Side-chain substitutions in a minibinder against a bacterial EVE domain

An exposed β-strand poses a mixed chemical problem. Its backbone offers hydrogen bonds that a partner must meet in register, while the side chains around it range from greasy to charged, and any polar group that gets covered gives up water. The site on this target, a bacterial EVE domain-containing protein, was built mostly from strands, with loops and a little helix alongside.

The target sequence was: MVDEGDLILIYQEDQPVAFARIEYIEPDIKKDWHQVTLLLLSLPVQEVTWILRWSYVQGEPYTMGGKPMRLEKVERVIRPQQKEEEDPKGASREKGTGKTGRVIPFKKP

The 75-residue minibinder started as: GREIETRQRVPKAAIAAMSPAELRAFYSQNAPFMIPPGVSASDEEIERQVERAVDQALSSKDSVVTTTYTFKDDD

The two are predicted to dock like this:
């Protein structure tokens, strides 16, 4: 789920246009809408408060100013290459197929 | 037929680092993103709000400049 503190990538017309961190999600006066405060990681950085449905925050496509929009959570980068080069014990432990798809998780302490 | 507000906050230090042309481009580039879903705003209205934002950014003494964008539902 996408929530406060998560990093997102904002798409406009199917093109990635900005990274942002979700600072706050607060209820709006319109039921089912939220005031979503984002720190846009642009140059210069800026903070914006948008009015969005929860489903849009979770990645459902929507329209803003007549343009298709989509928010996508950016997962932390797991370093499978670095972990794959280490001894298999304790390396590359992923929940399922997190990144590489060719992980040899192996070993428990 | 209600007024809807979105907000944009920019550090004064960042504003001070931009030329007037860069500042206008910055606000113009971001203003379309301030339109809430399901709301229409003309290019003329957006430009007017950008002009206001630029004027506020240049005159504000706050360490963070807040711009409020106001829109009406089509009713």
């Amino acid at each position: 789920m996408v929530d406060e503190g998560d990093l997102i990538l904002i798409y406009q017309e199917d093109q990635p246009v900005a990274f942002a961190r979700i600072e706050y999600i607060e209820p709006d006066i319109k039921k089912d809408w939220h005031q979503v405060t984002l720190l846009l990681l642009s140059l210069p950085v800026q903070e914006v408060t948008w009015i969005l449905r929860w489903s849009y925050v979770q990645g459902e496509p929507y329209t803003m100013g007549g343009k298709p929009m989509r928010l996508e959570k950016v997962e932390r980068v797991i370093r499978p290459q670095q972990k794959e080069e280490e001894d298999p014990k304790g390396a590359s432990r992923e929940k399922g197929t997190g990144k590489t798809g060719r992980v040899i998780p192996f070993k428990k302490p | 037929g209600r007024e809807i507000e979105t907000r944009q906050r920019v550090p004064k230090a960042a504003i001070a680092a931009m030329s007037p042309a860069e500042l206008r481009a910055f606000y113009s580039q971001n203003a379309p993103f301030m339109i809430p879903p399901g709301v229409s705003a003309s290019d003329e209205e957006i430009e007017r709000q950008v002009e206001r934002a630029v004027d506020q950014a240049l005159s504000s003494k706050d360490s963070v400049v807040t711009t409020t964008y106001t829109f009406k539902d089509d009713d």

All structures and binding changes described here were computed, and none was measured in the lab.

In the starting model, the binder's first strand paired with the target through backbone hydrogen bonds from Arg7 to target Thr49 and from Arg9 to target Glu47. The binder's Ala14, Met18 and Phe26 gathered around target Pro44. Phe33 and Met34, on its second helix, lay against target Trp50, and the following loop carried Ile35 and Pro37 onto the neighbouring surface. Each mutant was made from the best design so far, called the reference, and compared with it. The starting design was the first reference.

Changing binder proline 37 to isoleucine made predicted affinity much lower. The proline ring had nestled among target Trp33, Leu52, Tyr56 and Tyr62, whereas the mutant could not be placed reliably on the target. Proline often stacks well against aromatic rings and also restricts the backbone, and isoleucine may have replaced neither function.

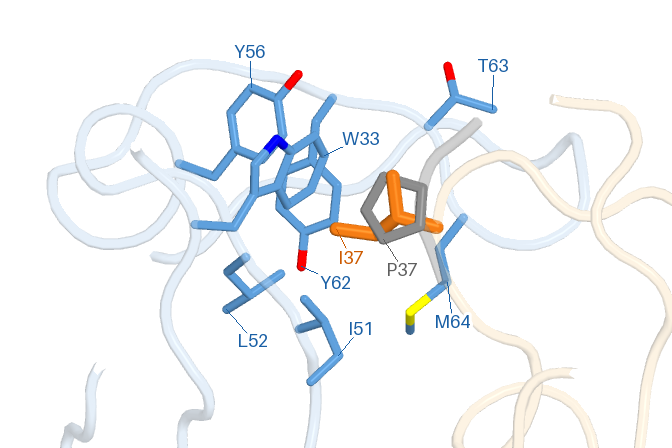
Proline 37 to isoleucine, with the old side chain in gray, the new one in orange and target residues, including Trp33, Leu52, Tyr56 and Tyr62, in blue. In every panel, a dashed line is a polar contact in that particular model; a bond that most other predictions lack is treated as absent in the text.

Threonine 6 to tyrosine, in the binder's first strand, was predicted to weaken binding greatly. Threonine had only grazed target Thr49, Trp50 and Ile51. Tyrosine packed against Trp50 and Ile51 and hydrogen-bonded to the Ile51 backbone, but binder Met34 lost its contact with target Trp50. The new ring may therefore have disturbed packing worth more than the contacts it added.

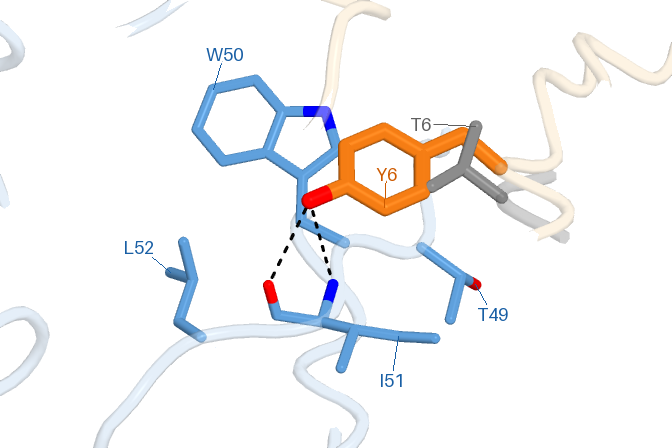
Threonine 6 to tyrosine, beside target Thr49, Trp50, Ile51 and Leu52.

The substitution of binder phenylalanine 33 to isoleucine left predicted affinity about the same, and it was not kept. Phenylalanine had touched target Gln12, Val17, Trp50 and Met69. Isoleucine retained only the packing on Trp50 and the hydrogen bond from the binder backbone to that residue, while binder Pro11 gained contact with target Val45. The aromatic ring seemed dispensable, although the gain elsewhere could have masked a cost.

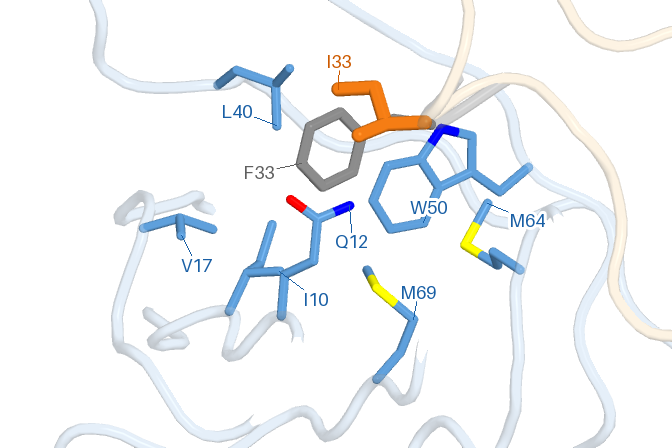
Phenylalanine 33 to isoleucine, among target residues including Gln12, Val17, Trp50 and Met69.

With threonine 6 changed to tryptophan, the design was far less likely to bind, by the model. Threonine's light touch on target Thr49, Trp50 and Ile51 gave way to a complex too uncertain to interpret. Taken with the tyrosine mutant, this suggested that the position could not comfortably hold a large aromatic group. Sparse contacts need not mean spare room.

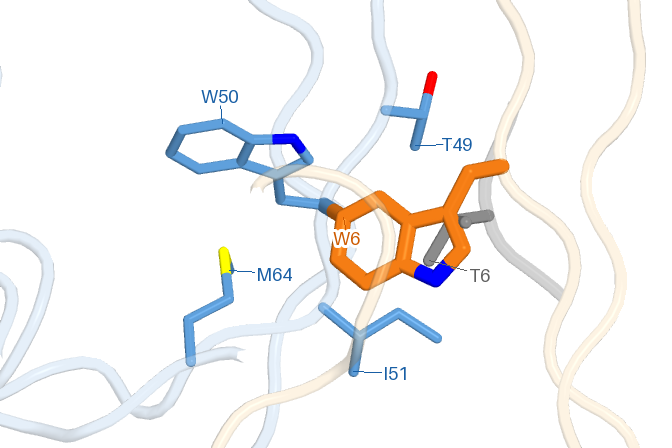
Threonine 6 to tryptophan, near target Thr49, Trp50, Ile51 and Met64.

Methionine 34 to isoleucine, in the binder's second helix, was expected to reduce affinity sharply. Methionine had rested on target Val48 and Trp50, and no dependable binding arrangement emerged for the mutant. The two side chains are similar in size and both hydrophobic, but isoleucine branches next to the backbone and perhaps lacked the necessary reach and flexibility.

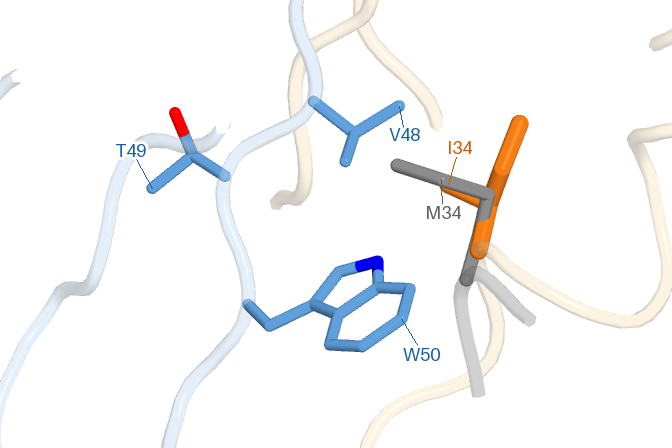
Methionine 34 to isoleucine, facing target Val48, Thr49 and Trp50.

Predicted affinity was also much lower on changing binder proline 37 to alanine. The model gave no trustworthy complex to compare with proline's fit against target Trp33, Leu52, Tyr56 and Tyr62. A lone methyl group would cover less of this aromatic patch, and opening the ring would probably loosen the loop.

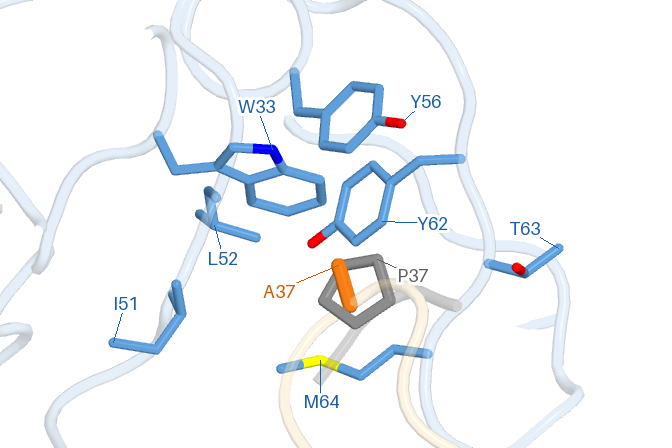
Proline 37 to alanine, with target Trp33, Leu52, Tyr56 and Tyr62 among the residues drawn.

Binder proline 37 to leucine was likewise predicted to weaken binding severely. Leucine offered ample hydrophobic surface for the aromatic patch that proline had occupied, yet the mutant's position on the target was uncertain. Greasiness alone appeared insufficient here.

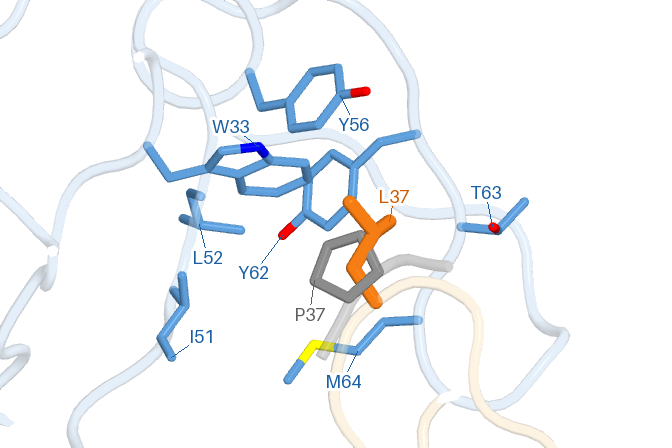
Proline 37 to leucine, near target Trp33, Leu52, Tyr56 and Tyr62.

In the same binder loop, isoleucine 35 to valine made little difference to predicted affinity, so the reference stood. Isoleucine had leaned on target Gly65, while the shorter valine just brushed Met64 and Gly65. The packing supplied by the extra carbon seemed to contribute little.

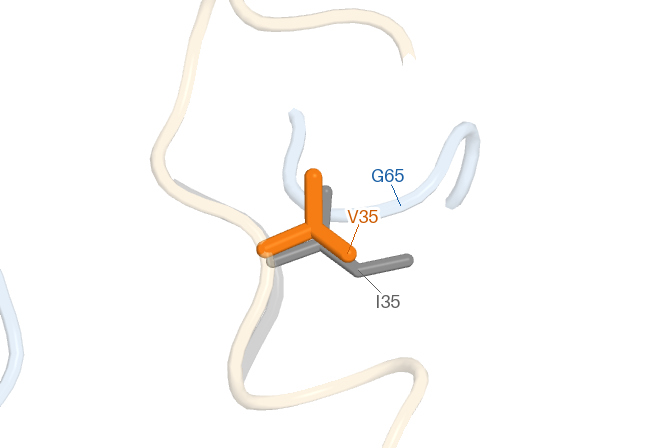
Isoleucine 35 to valine, next to target Gly65.

The model judged the mutant carrying proline 37 to phenylalanine far less likely to bind. An aromatic side chain might seem a natural partner for target Trp33, Tyr56 and Tyr62, but no credible complex replaced the proline packing. Small, branched and aromatic replacements had now all fared badly, which pointed to proline's compact ring, its backbone constraint, or both.

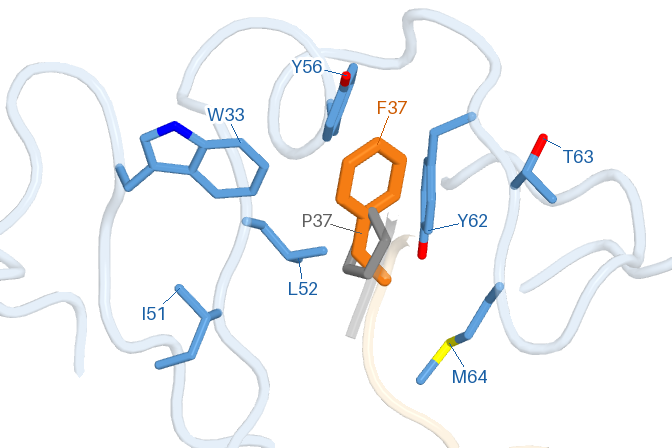
Proline 37 to phenylalanine, alongside target Trp33, Leu52, Tyr56 and Tyr62.

Changing binder methionine 34 to tryptophan was expected to reduce affinity greatly. What became of the contacts with target Val48 and Trp50 was unclear, because the mutant had no reliable placement. Since neither a branched chain nor a broad ring had served, this spot probably suited methionine's slender, bendable shape.

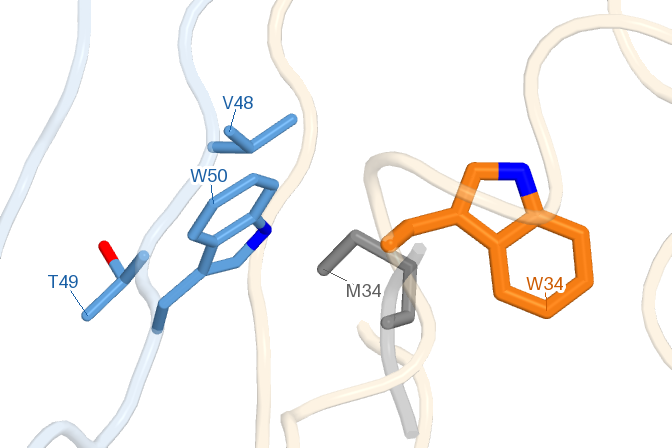
Methionine 34 to tryptophan, opposite target Val48, Thr49 and Trp50.

Shortening binder glutamine 8 to asparagine gave a much lower predicted affinity. Both residues hydrogen-bonded to target Gln46 and packed against target Val48, but binder Met34 lost its hold on target Trp50, as it had in the Tyr6 mutant. Keeping the hydrogen bond with a shorter side chain may have shifted the binder enough to spoil that packing.

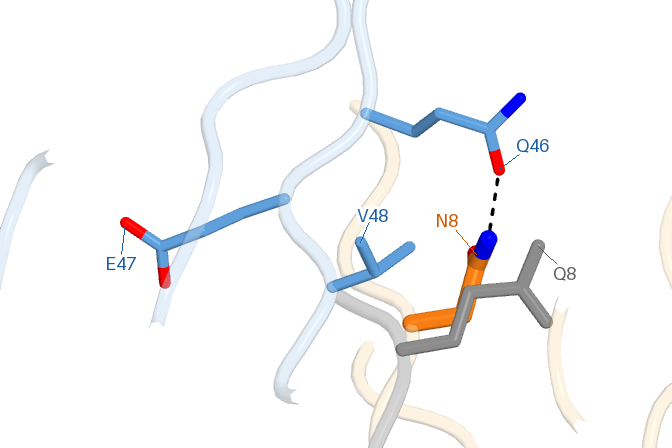
Glutamine 8 to asparagine, beside target Gln46, Glu47 and Val48.

Binder arginine 7 to isoleucine was predicted to strengthen binding, and this mutant became the reference. Arginine's hydrogen bond to target Gln35 disappeared, while the backbone pairing and packing with target Thr49 remained. Residues that branch next to the backbone favor strands, so isoleucine may have steadied the pairing geometry.

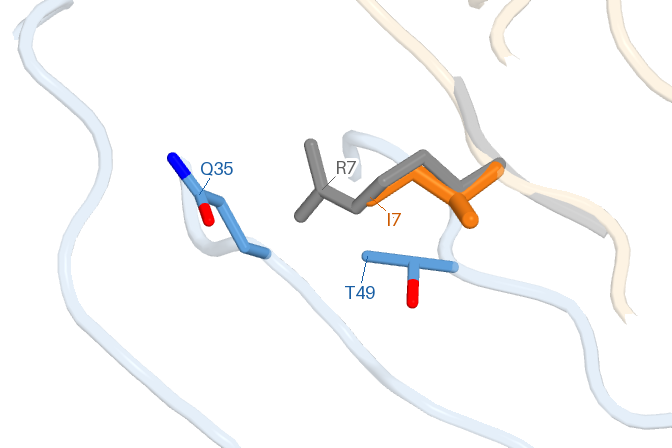
Arginine 7 to isoleucine, with target Gln35 and Thr49.

Predicted affinity was higher again with binder glutamate 5 changed to glutamine, which joined Ile7 in the reference. Old and new residues alike made only glancing contact with target Ile51, so the contacts did not explain the gain. Removing a negative charge may have helped indirectly.

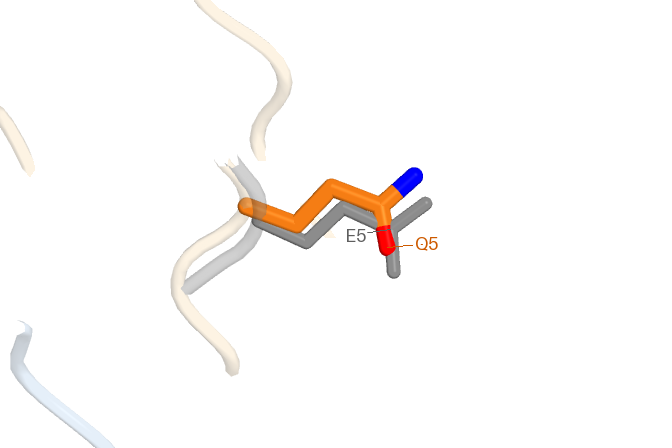
Glutamate 5 to glutamine, with no target residue close enough to be drawn.

Serine 40 to threonine, in a binder loop, left predicted affinity essentially unchanged and was not carried forward. Neither residue engaged the target consistently. Elsewhere, binder Arg2 came near the similarly charged target Lys30, and binder Arg9 stopped packing against target Glu47, with no evident net effect.

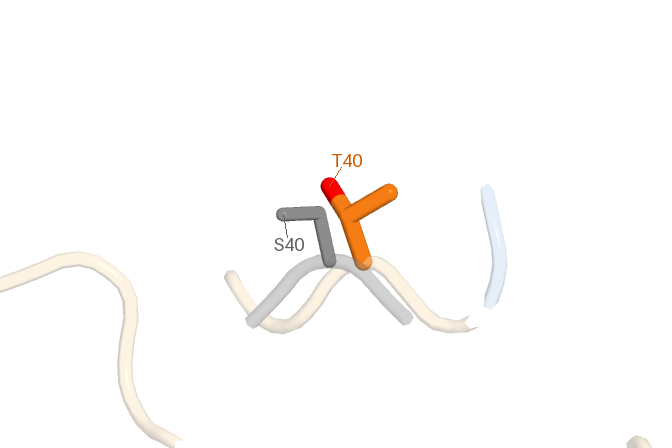
Serine 40 to threonine, with no target residue near enough to show.

Reverting binder isoleucine 7 to arginine was expected to reduce affinity, so Ile7 stayed. In the current reference, isoleucine made only the backbone hydrogen bond to target Thr49. Arginine kept that bond and added packing on Thr49, but binder Phe33 lost a contact it had by then formed with target Met64. Isoleucine was thus preferred with either residue at position 5, consistent with an effect on strand shape.

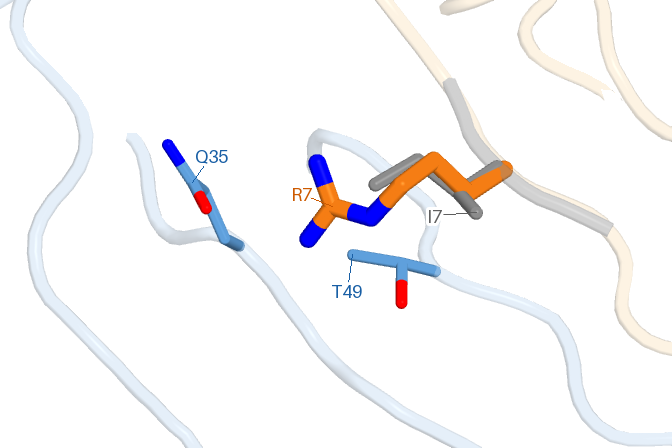
Isoleucine 7 to arginine, near target Gln35 and Thr49.

By the model, changing isoleucine 4 to glutamine made the design less likely to bind. Isoleucine had packed against target Ile51, whereas glutamine only skimmed target Ile51 and Lys30. The salt bridge from binder Asp73 to that lysine also vanished. A polar amide was probably a poor cover for this hydrophobic spot.

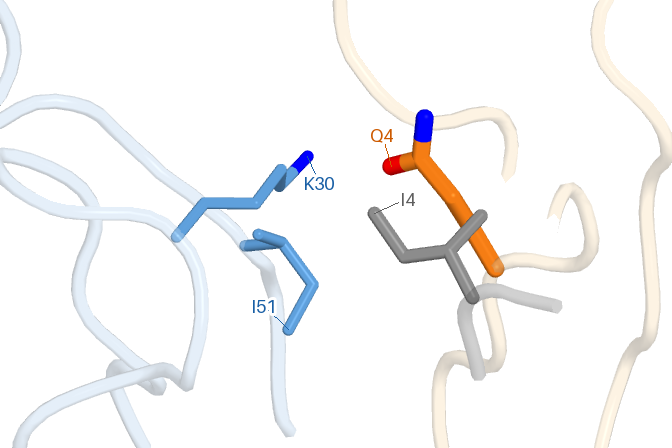
Isoleucine 4 to glutamine, beside target Lys30 and Ile51.

Alanine 14 to valine, in the binder's first helix, was predicted to weaken binding greatly. Both residues contacted target Pro44. Farther away, binder Phe33 traded packing on target Met64 for Trp50, and binder Arg2 gained a salt bridge with target Asp28. Valine is bulkier and less suited to helices, so it may have nudged the binder out of position, though the contacts alone did not account for so large a drop.

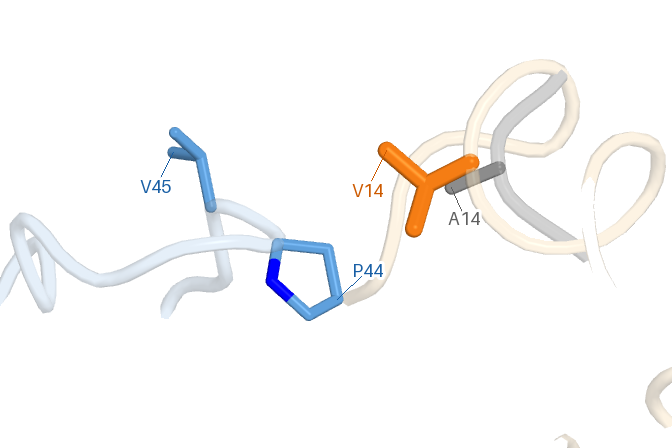
Alanine 14 to valine, next to target Pro44 and Val45.

Binder phenylalanine 33 to arginine was expected to enhance affinity, and the substitution was kept. In the reference, phenylalanine had lain against target Gln12, Met64 and Met69. Arginine hydrogen-bonded to Gln12, packed against target Val17 and Met64, and preserved the backbone hydrogen bond to target Trp50, although binder Arg9 lost its packing on target Glu47. Arginine plausibly suited this mixed surface because it has both a hydrocarbon stem and a polar tip, which phenylalanine and isoleucine lack.

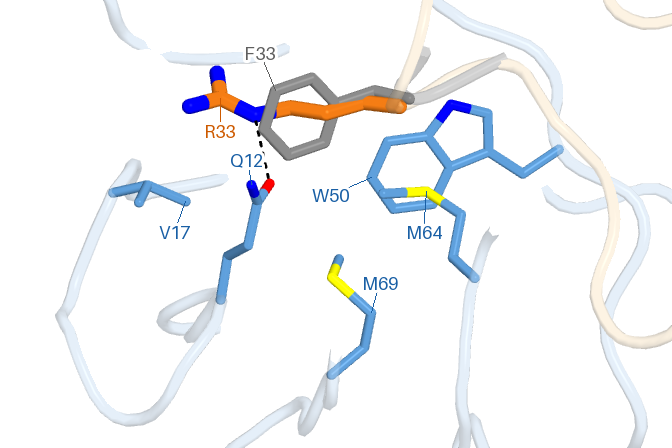
Phenylalanine 33 to arginine, among target Gln12, Val17, Trp50, Met64 and Met69.

That mutant was the best design overall, combining glutamate 5 to glutamine, arginine 7 to isoleucine and phenylalanine 33 to arginine. Its predicted affinity was far higher than that of the starting design, and its interface was modelled with confidence.

Its sequence was: GREIQTIQRVPKAAIAAMSPAELRAFYSQNAPRMIPPGVSASDEEIERQVERAVDQALSSKDSVVTTTYTFKDDD

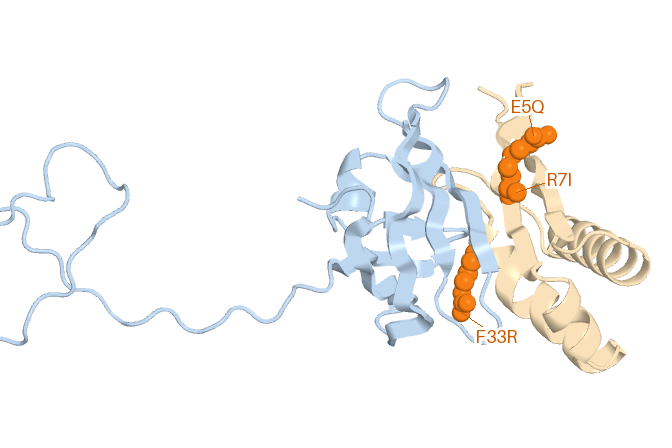
The whole final complex, with the target in pale blue, the binder in pale orange and the side chains that differ from the start as orange spheres.

For this target, the predictions favored a binder strand paired through positions 7 and 9 with target Thr49 and Glu47. Along it, they preferred hydrophobic Ile4 against target Ile51, neutral glutamine over glutamate at 5, isoleucine over arginine at 7, and the full length of Gln8 reaching target Gln46. Beyond the strand, they favored small Ala14 against target Pro44, flexible Met34 on target Val48 and Trp50, and Pro37 in the aromatic patch of target Trp33, Tyr56 and Tyr62. Position 33 did best with arginine, which could both pack and hydrogen-bond to target Gln12.

Other modelled contacts were never probed by substitution: binder Pro11, Met18, Phe26 and Asn30 along target Pro44 to Gln46, and salt bridges from binder Arg9 and Asp73 to target Glu47 and Lys30, respectively. The predictions argued against large aromatics at binder position 6, extra bulk at 14, a shorter amide at 8, a polar amide at 4, and every replacement tried for Met34 or Pro37.